# Interface edits in an antibody Fv against a sugar-phosphate isomerase

The starting design is an antibody Fv that sits, mainly through its light chain, on a helix and the neighbouring strands of an RpiB/LacA/LacB family sugar-phosphate isomerase from Pseudomonadota. All structures and outcomes here are computed predictions, and binding has not been measured.

Target: MSIIALAADHRGFALKKELLDYVRQLGFMPLDLGTNTTGRVDSQDYAVAAAKALKDGKAEKAIIICGSGNGIAMAANRFPHVRAAVCAHVTAARRAREHNDANMLSLGADFLGIEVIKECVEAFLKTDFQGGRYADRVARLTALDPKKL

Starting design: VH: EVQLQESGPSLVKPSQTLSLTCSVTGDSVSRNGWSWIRKFPGNKLEYMGYIDDSGDTYYHPSLKSRISITRDTSKNQHYLQLSSVTTEDTATYYCANQGMAYWGEGTLVTVSA VL: DIVLTQSPATLSVTPGDSVSLSCRASQSVVSVLHWYQQKSHESPRLLIKYADFLESGIPSRFSGSGSGTDFTLSINSVETEDFGMYFCQQDFRRPATFGGGTKLEIK

This is the structural model for those sequences.
């Protein structure tokens, strides 16, 4: 059974709690990385926690949540092994998997209704990477070296 | 099933280099990250460092000048070298995967004249 | 360096008792806190990862809770095979660190 990490800042706290149950309903094991409080926290700490879970093999994929979905995704994408996609509809989530082998789904709790969110989560978790020429593109993305700018 | 086994000398003289090998079965050294941990007399555990699946290393700052972690993918092994040892380096040494879910049996290394 | 302080240092109990072991971090580790058991002459065994996720093959009498700086490992109805050392470990911030351990021993 695949382990899916969930991490959120304070704006995503309530949504994360609901998605823990939903991820389990879909047949996956949720790994709750917090936050577990409504008090203000820094979203980058939760992006780091999610990135560590993937790097260490303790989760296969992650769902990360902040107010807009942007800040936590930008922080997570600082790490070369992370491919976080901010998604606002199911087509974006499916395509992020199919073409980009996204390993993190980022969601904006302030902007999205629960039904759109659940569709994104289901598509993200159940859609296979297509491989082939997309694997070459992902390898080139992973090989980008900030020192060669 | 992943299995790890440490090997190397049990006695090392001060100022020498401690060299240990971790042999891995049930996984590829090149597809995972690997850690070294030591346990001092008195039950204190210290994380020493790792080598990740791309070959990049991280070392504990207190050890950075003396430690090297390397791998040989053809032998499916990874290695710890700790130079300029003192009696304070006497410990049981463990290898583990990077997430530390799988540990070797440990090998006691004594540093003594 | 993040210091993990475990208490008590030693906990003497009778089999069947329920116990709680504390781990306090000097600064937040979010939920990147793991619990290990080490029995005499054995290697450490991962019990709980990310504060409360039970590792596969670990008995359900073990559970974890906490986040941020305060963490608890609970053992419901201690069995004779549970005696030994318990360590918490964080790898949220480098360097990864371990707590000083709690010895669980028979009364």
């Amino acid at each position: 059974m695949s382990i899916i990490a969930l991490a959120a800042d304070h704006r995503g706290f309530a949504l994360k709690k609901e998605l823990l149950d939903y991820v389990r309903q879909l047949g996956f094991m949720p790994l709750d990385l917090g936050t577990n409080t409504t008090g203000r926290v820094d979203s980058q700490d939760y992006a780091v926690a999610a990135a560590k879970a993937l790097k260490d093999g303790k989760a296969e994929k992650a769902i990360i949540i902040c107010g807009s979905g942007n800040g936590i995704a930008m922080a997570a994408n600082r790490f070369p092994h992370v491919r976080a996609a901010v998604c606002a509809h199911v087509t974006a989530a499916r395509r992020a998997r199919e073409h980009n082998d996204a390993n993190m789904l980022s969601l904006g709790a302030d902007f999205l209704g629960i039904e759109v969110i659940k569709e994104c989560v289901e598509a993200f978790l159940k859609t296979d990477f297509q491989g082939g020429r997309y694997a070459d593109r992902v390898a080139r993305l992973t090989a980008l070296d900030p020192k060669k700018l | 099933e992943v299995q790890l086994q440490e090997s190397g000398p049990s006695l090392v003289k001060p100022s020498q280099t401690l060299s240990l090998t971790c042999s891995v079965t049930g996984d590829s050294v090149s597809r995972n990250g690997w850690s070294w941990i030591r346990k001092f007399p008195g039950n204190k555990l210290e994380y020493m460092g790792y080598i990740d699946d791309s070959g990049d290393t991280y070392y504990h700052p207190s050890l950075k000048s003396r430690i090297s972690i390397t791998r040989d993918t053809s032998k499916n092994q990874h290695y710890l070298q700790l130079s300029s040892v003192t009696t304070e380096d006497t410990a049981t040494y463990y290898c583990a995967n990077q997430g530390m879910a799988y540990w070797g049996e440990g090998t006691l290394v004594t540093v003594s004249a | 360096d993040i210091v993990l302080t475990q208490s008590p240092a030693t906990l003497s109990v009778t089999p069947g008792d329920s116990v709680s072991l504390s781990c306090r971090a000097s600064q937040s580790v979010v939920s990147v806190l793991h619990w290990y058991q080490q029995k005499s002459h054995e290697s450490p065994r991962l019990l709980i990862k990310y504060a409360d996720f039970l590792e596969s093959g670990i008995p359900s009498r073990f559970s974890g809770s906490g986040s941020g700086t305060d963490f608890t490992l609970s053992i419901n109805s201690v069995e004779t095979e549970d005696f030994g050392m318990y360590f918490c470990q964080q790898d949220f911030r480098r360097p990864a660190t371990f707590g000083g351990g709690t010895k669980l021993e028979i009364k």

HC and LC denote the binder's heavy and light chains, and numbering is sequential along each chain. LC Val30, Val32 and Phe92 lie along the target helix at Asp45, Tyr46, Val48 and Ala49. LC Tyr50 and Phe53 cover a hydrophobic patch formed by target Ile3, Met29, Leu31, Leu33 and Ala53. Salt bridges join HC Asp52 to target Lys55, LC Asp91 to target Lys52, and LC Arg93 to target Asp45. Each step edits the best design so far, called the parent.

## Step 1. LC Tyr50 and Arg93

The edits are LC tyrosine 50 to arginine and LC arginine 93 to asparagine. The tyrosine rests against target Leu31, Leu33, Ala53 and Lys58, and the arginine pairs with target Asp45.

The variant shows a loss of predicted affinity, and the parent stays. No reliable pose emerges. A charged side chain probably suits the hydrophobic patch poorly, although the two edits cannot be separated.

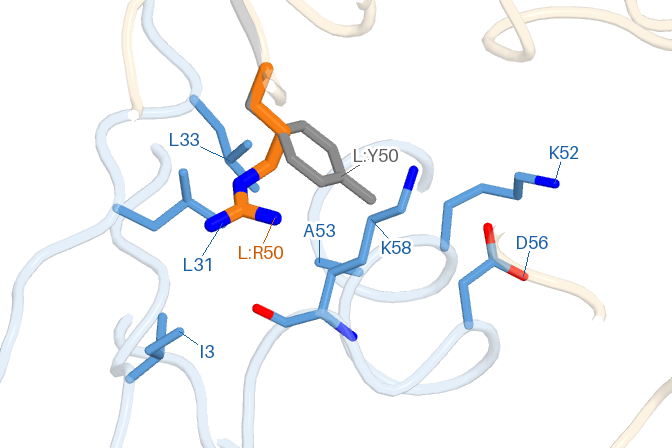
LC tyrosine 50 to arginine, overlaid on the parent's pose, with the old side chain gray, the new one orange and target residues including Leu31, Leu33 and Ala53 blue. Throughout, dashed lines are the polar contacts of just the one model drawn; some don't hold up in repeat predictions, and the text doesn't count them.

## Step 2. LC Val32 and Tyr50

This step changes LC valine 32 to phenylalanine and LC tyrosine 50 to tryptophan. The valine touches target Ala49, beside the patch under the tyrosine.

Against the target, this form is predicted to perform worse than the parent and is dropped. Its placement is uncertain. Both edits add bulk, which may crowd the helix.

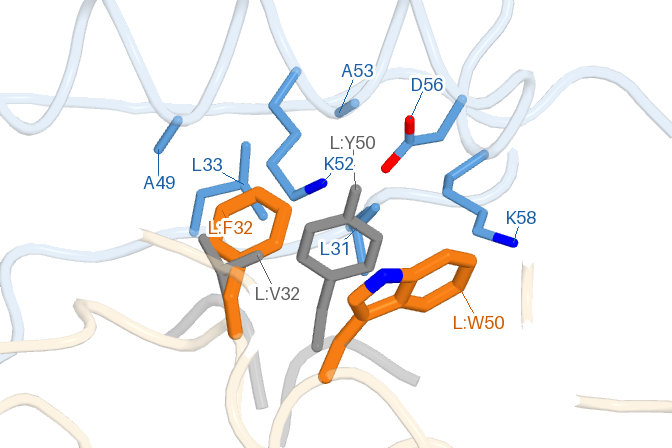
LC tyrosine 50 to tryptophan and valine 32 to phenylalanine, with target Leu31, Leu33, Ala49 and Ala53.

## Step 3. LC Ser31 and Arg93

The edits are LC serine 31 to lysine and LC arginine 93 to tyrosine. The serine contacts target Leu33, and the arginine bridges to target Asp45.

Following these edits, the complex is predicted to be more stable, and the variant becomes the parent. LC Lys31 keeps the contact with target Leu33 and hydrogen-bonds to the backbone of target Asp32. LC Tyr93 finds no lasting partner, and HC Asp52 loses its packing against target Lys55. The longer reach of lysine may account for the gain, and the salt bridge to target Asp45 appears dispensable.

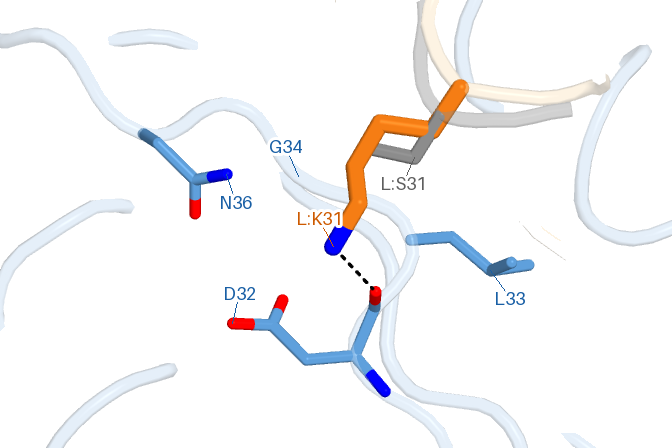
LC serine 31 to lysine, with target Asp32, Leu33, Gly34 and Asn36.

## Step 4. HC Val29 and LC Val30

This step changes HC valine 29 to isoleucine and LC valine 30 to isoleucine. The first has no persistent target contact, while the second lies against target Asp45 and Tyr46.

Given these edits, the variant is expected to surpass the parent in binding, and both carry forward. Neither position changes partners, but LC Phe53 gains contact with target Pro30. LC Ile30 may fill its space more fully, though the contacts do not settle which edit helps.

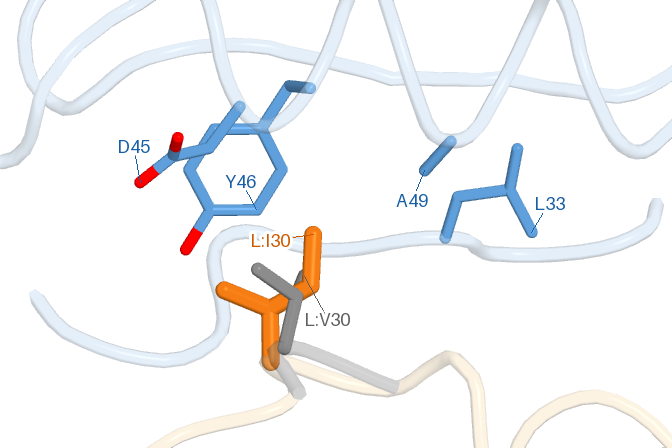
LC valine 30 to isoleucine, with target Leu33, Asp45, Tyr46 and Ala49.

## Step 5. LC Asp52 and Asp91

The edits are LC aspartate 52 to glutamate and LC aspartate 91 to glutamate. The first grazes target Asp32. The second makes a backbone hydrogen bond to target Lys52 and sits near the like charge of target Asp56.

The result is a large loss of predicted affinity, so the parent stays. The model yields no dependable pose. Because charge is conserved, the added length is the likely problem, perhaps bringing a carboxylate nearer a target aspartate.

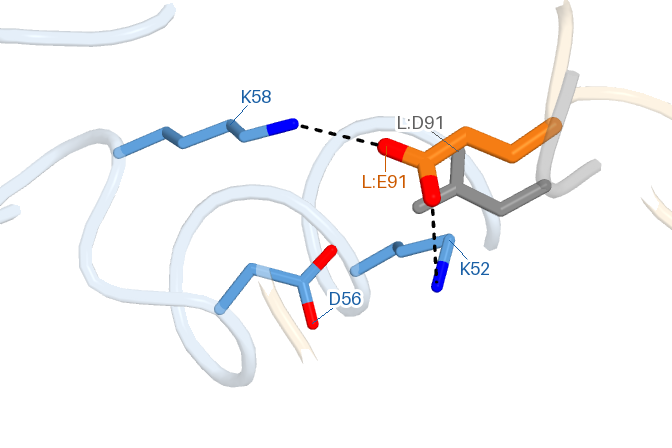
LC aspartate 91 to glutamate, with target Lys52, Asp56 and Lys58.

## Step 6. HC Tyr50 and Gly99

This step changes HC tyrosine 50 to lysine and HC glycine 99 to phenylalanine. The tyrosine has no regular target partner, and the glycine forms a backbone hydrogen bond to target Lys58.

This form is predicted to perform far worse than the parent and is discarded. It cannot be placed with confidence. A ring may not fit where glycine approaches the target, and the lysine could also disturb the Fv's own packing.

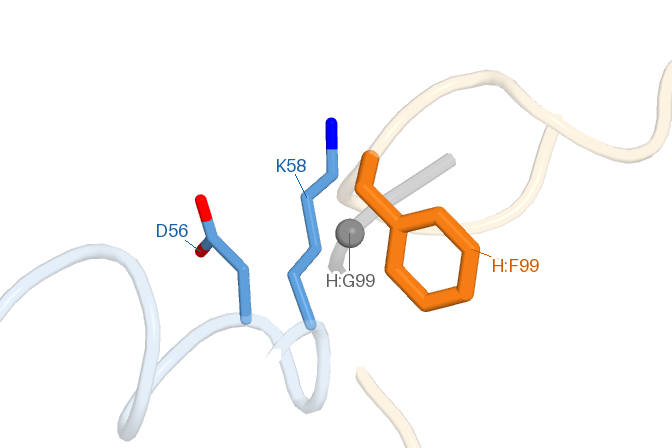
HC glycine 99 to phenylalanine, with target Asp56 and Lys58.

## Step 7. LC Phe53

The single edit is LC phenylalanine 53 to tyrosine. The parent's ring covers target Ile3, Met29, Pro30 and Leu31.

Following the edit, the modelled complex is less stable, and phenylalanine stays. Tyrosine retains target Ile3 and Leu31 but loses Met29 and Pro30. Its hydroxyl is probably a poor match for this nonpolar surface.

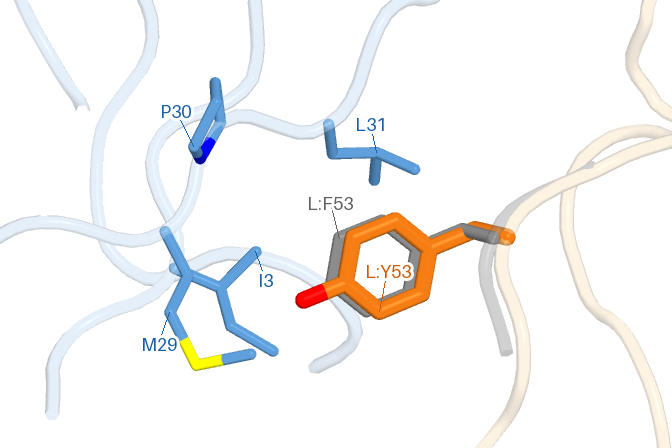
LC phenylalanine 53 to tyrosine, with target Ile3, Met29, Pro30 and Leu31.

## Step 8. LC Asp52

This step changes LC aspartate 52 to glycine. The aspartate makes only a glancing contact with target Asp32.

Given this edit, the variant is expected to fall far short of the parent in binding and is not kept. Its pose is unresolved. So slight a contact does not explain the loss, but aspartate may help shape the loop that presents LC Tyr50 and Phe53.

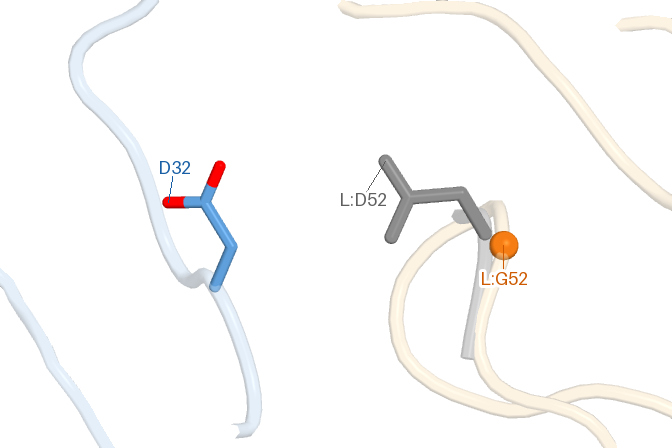
LC aspartate 52 to glycine, with target Asp32.

## Step 9. LC Arg94

The edit is LC arginine 94 to aspartate, a charge reversal at a position with no sustained target contact.

The variant shows a large gain in predicted affinity and becomes the parent. LC Asp94 also lacks a steady partner, but contacts change elsewhere. Target Asp56 gains a salt bridge from LC Lys49 and a hydrogen bond from LC Tyr50. LC Phe53 trades target Pro30 for Lys58, which LC His34 no longer touches. The effect appears indirect, perhaps through loop conformation or a better charge match to the target's lysine-rich helix end.

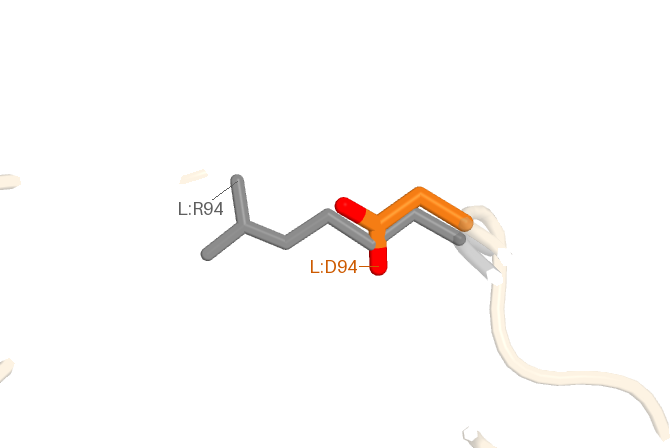
LC arginine 94 to aspartate, with no target residue close enough to be drawn.

## Step 10. LC Val32 and Phe92

This step changes LC valine 32 to tyrosine and LC phenylalanine 92 to arginine. The valine meets target Ala49, and the phenylalanine lies over target Asp45 and Val48.

Against the target, this form is predicted to perform far worse, and the parent stays. No trustworthy pose results. As in step 2, a ring at LC position 32 may be too large, though removing the aromatic cover from target Val48 could also matter.

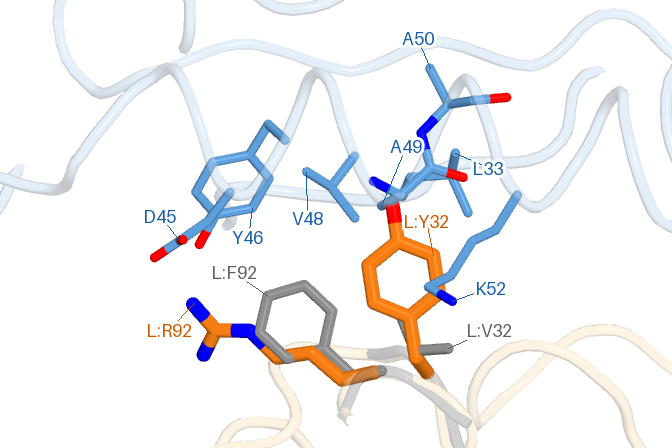
LC valine 32 to tyrosine and phenylalanine 92 to arginine, overlaid on the parent's pose, with target Asp45, Val48 and Ala49.

## Step 11. HC Asp52 and LC Tyr50

The edits are HC aspartate 52 to isoleucine and LC tyrosine 50 to histidine. The aspartate lies against target Lys55 and forms a salt bridge with it. The tyrosine covers its hydrophobic patch and hydrogen-bonds to target Asp56 and the backbone of target Ala53.

Following these edits, the complex is predicted to be far less stable, and neither is kept. The binding geometry is uncertain. Isoleucine cannot form the salt bridge, and histidine probably cannot span tyrosine's contacts, so either edit could be responsible.

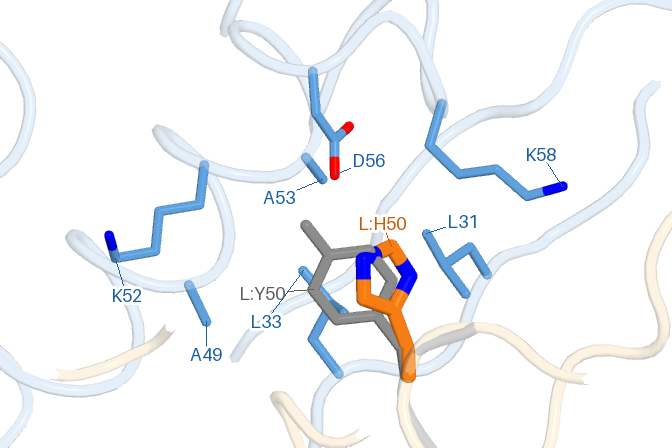
LC tyrosine 50 to histidine, overlaid on the parent's pose, with target Leu31, Leu33, Ala53 and Asp56.

## Step 12. HC Met100 and LC Lys31

This step changes HC methionine 100 to leucine and LC lysine 31 to alanine. The methionine has no stable target contact, while the lysine engages target Leu33 and the backbone of target Asp32.

The variant is expected to fall far short of the parent in binding and is dropped. HC Leu100 finds no partner, and LC Ala31 only brushes target Leu33. LC His34 regains target Lys58 as LC Phe53 loses it, and LC Lys49 and Tyr50 lose their bonds to target Asp56. Removing the lysine's hydrogen bond is a plausible cause, though it is not isolated.

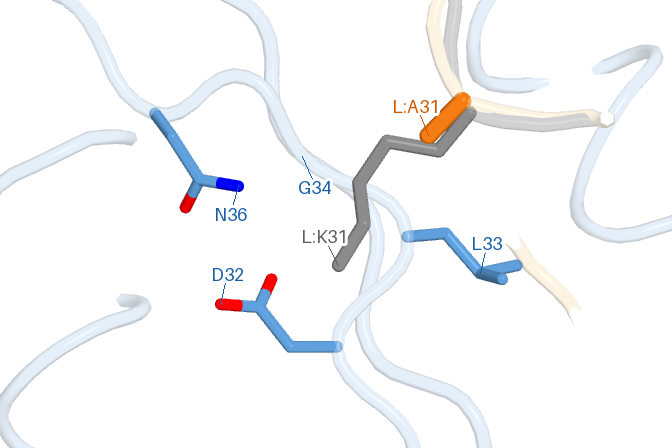
LC lysine 31 to alanine, with target Asp32, Leu33, Gly34 and Asn36.

## Step 13. HC Asp53 and LC Lys31

The edits are HC aspartate 53 to tyrosine and LC lysine 31 to glycine. The aspartate has no consistent target partner, and the lysine holds target Asp32 and Leu33.

Predicted affinity falls sharply, and the parent stays. The model settles on no clear pose. Glycine cannot replace the lysine's side-chain contacts, which fits step 12, but the HC edit may contribute.

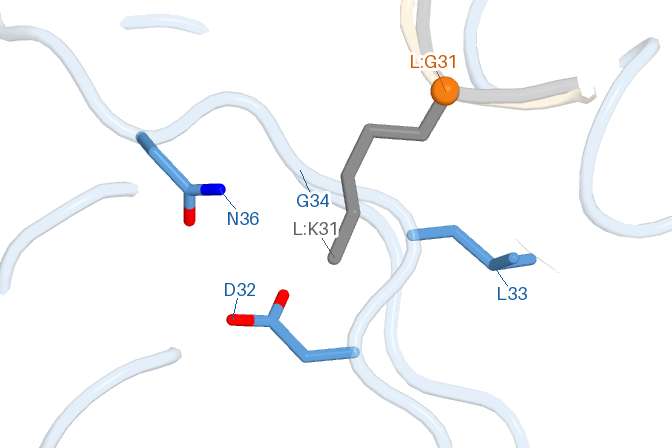
LC lysine 31 to glycine, overlaid on the parent's pose, with target Asp32 and Leu33.

## Step 14. HC Gly99 and LC Ile30

This step changes HC glycine 99 to serine and LC isoleucine 30 to leucine. In this parent the glycine just reaches target Asp56, and the isoleucine rests on target Asp45 and Tyr46.

This form is predicted to perform far worse than the parent and is set aside. LC Leu30 keeps the same partners, while HC Ser99 presses against target Asp56 and Lys58. LC Lys31 and His34 gain packing, but HC Gln98 leaves target Lys55, and LC Lys49 and Tyr50 lose their bonds to target Asp56. The serine may displace this polar network, although an effect of leucine's shape cannot be excluded.

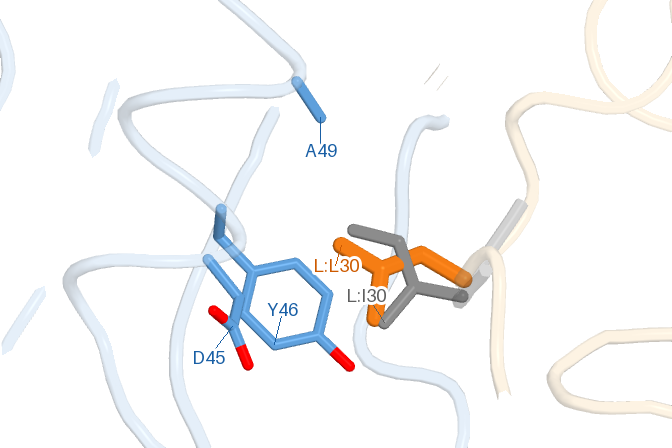
LC isoleucine 30 to leucine, with target Asp45, Tyr46 and Ala49.

## Step 15. LC Lys31 and Phe53

The edits are LC lysine 31 to glutamine and LC phenylalanine 53 to valine. The lysine engages target Asp32 and Leu33, and the ring contacts target Ile3, Met29, Leu31 and Lys58.

Following these edits, the modelled complex is far less stable, and the parent stays. The pose shifts: LC Gln31 moves to target Thr35 and Asn36, and LC Val53 only skims target Leu31 and Asp32. New contacts include a hydrogen bond from LC Asp52 to target Asn36, but LC Val32 leaves target Ala49 and LC Lys49 loses its salt bridge. Weakening two anchors together probably lets the Fv slide.

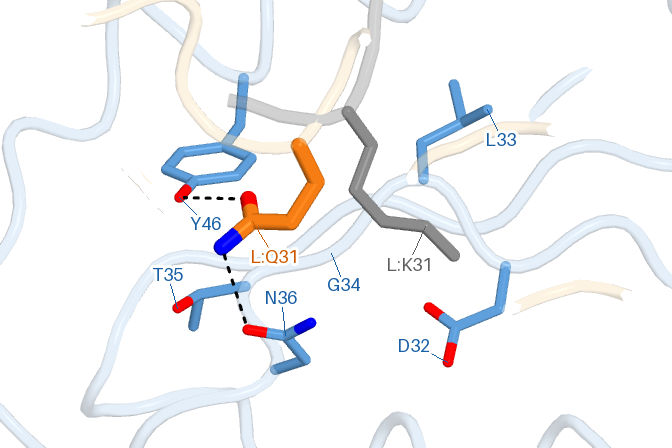
LC lysine 31 to glutamine, with target Asp32, Leu33, Thr35 and Asn36.

## Final design and target preferences

The best design is the step 9 variant, predicted to bind far better than the start and with a confidently modelled interface. It carries HC Ile29 and LC Ile30, Lys31, Tyr93 and Asp94.

Final design: VH: EVQLQESGPSLVKPSQTLSLTCSVTGDSISRNGWSWIRKFPGNKLEYMGYIDDSGDTYYHPSLKSRISITRDTSKNQHYLQLSSVTTEDTATYYCANQGMAYWGEGTLVTVSA VL: DIVLTQSPATLSVTPGDSVSLSCRASQSVIKVLHWYQQKSHESPRLLIKYADFLESGIPSRFSGSGSGTDFTLSINSVETEDFGMYFCQQDFYDPATFGGGTKLEIK

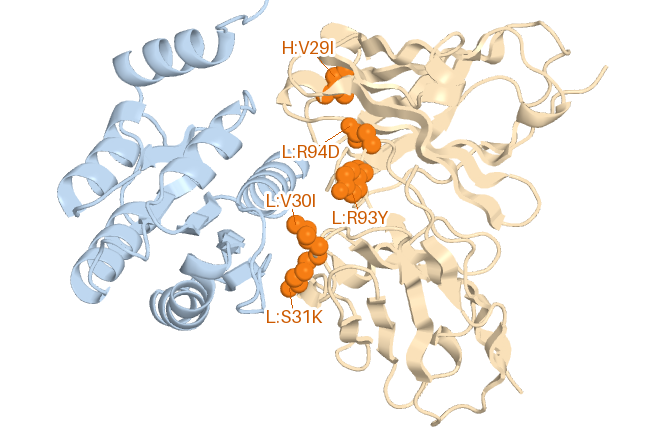
The whole final complex, with the target pale blue, the binder pale orange and side chains that differ from the start as orange spheres.

The predictions favor an aromatic pair over the target's hydrophobic patch: LC Tyr50, whose hydroxyl can also hydrogen-bond at the helix end, and a nonpolar LC Phe53 over target Ile3, Met29 and Leu31. Along the helix they favor hydrophobic LC Ile30 and Phe92, with a compact LC Val32 opposite target Ala49.

Around this core they favor matched polar partners. LC Lys31 reaches the backbone of target Asp32, LC Lys49 pairs with target Asp56, and LC Glu55 with target Lys58. HC Asp52 and Gln98 meet target Lys55, and LC Asp91 makes a backbone hydrogen bond to target Lys52. Single edits also favor aspartate at LC positions 52 and 94, despite little or no direct contact.

The predictions disfavor tyrosine at LC position 53 and glycine at LC position 52. Less certainly, because the evidence comes from paired edits, they disfavor replacing LC Tyr50, shortening LC Lys31, lengthening LC Asp52 and Asp91, placing a ring at LC position 32, or adding a side chain at HC Gly99.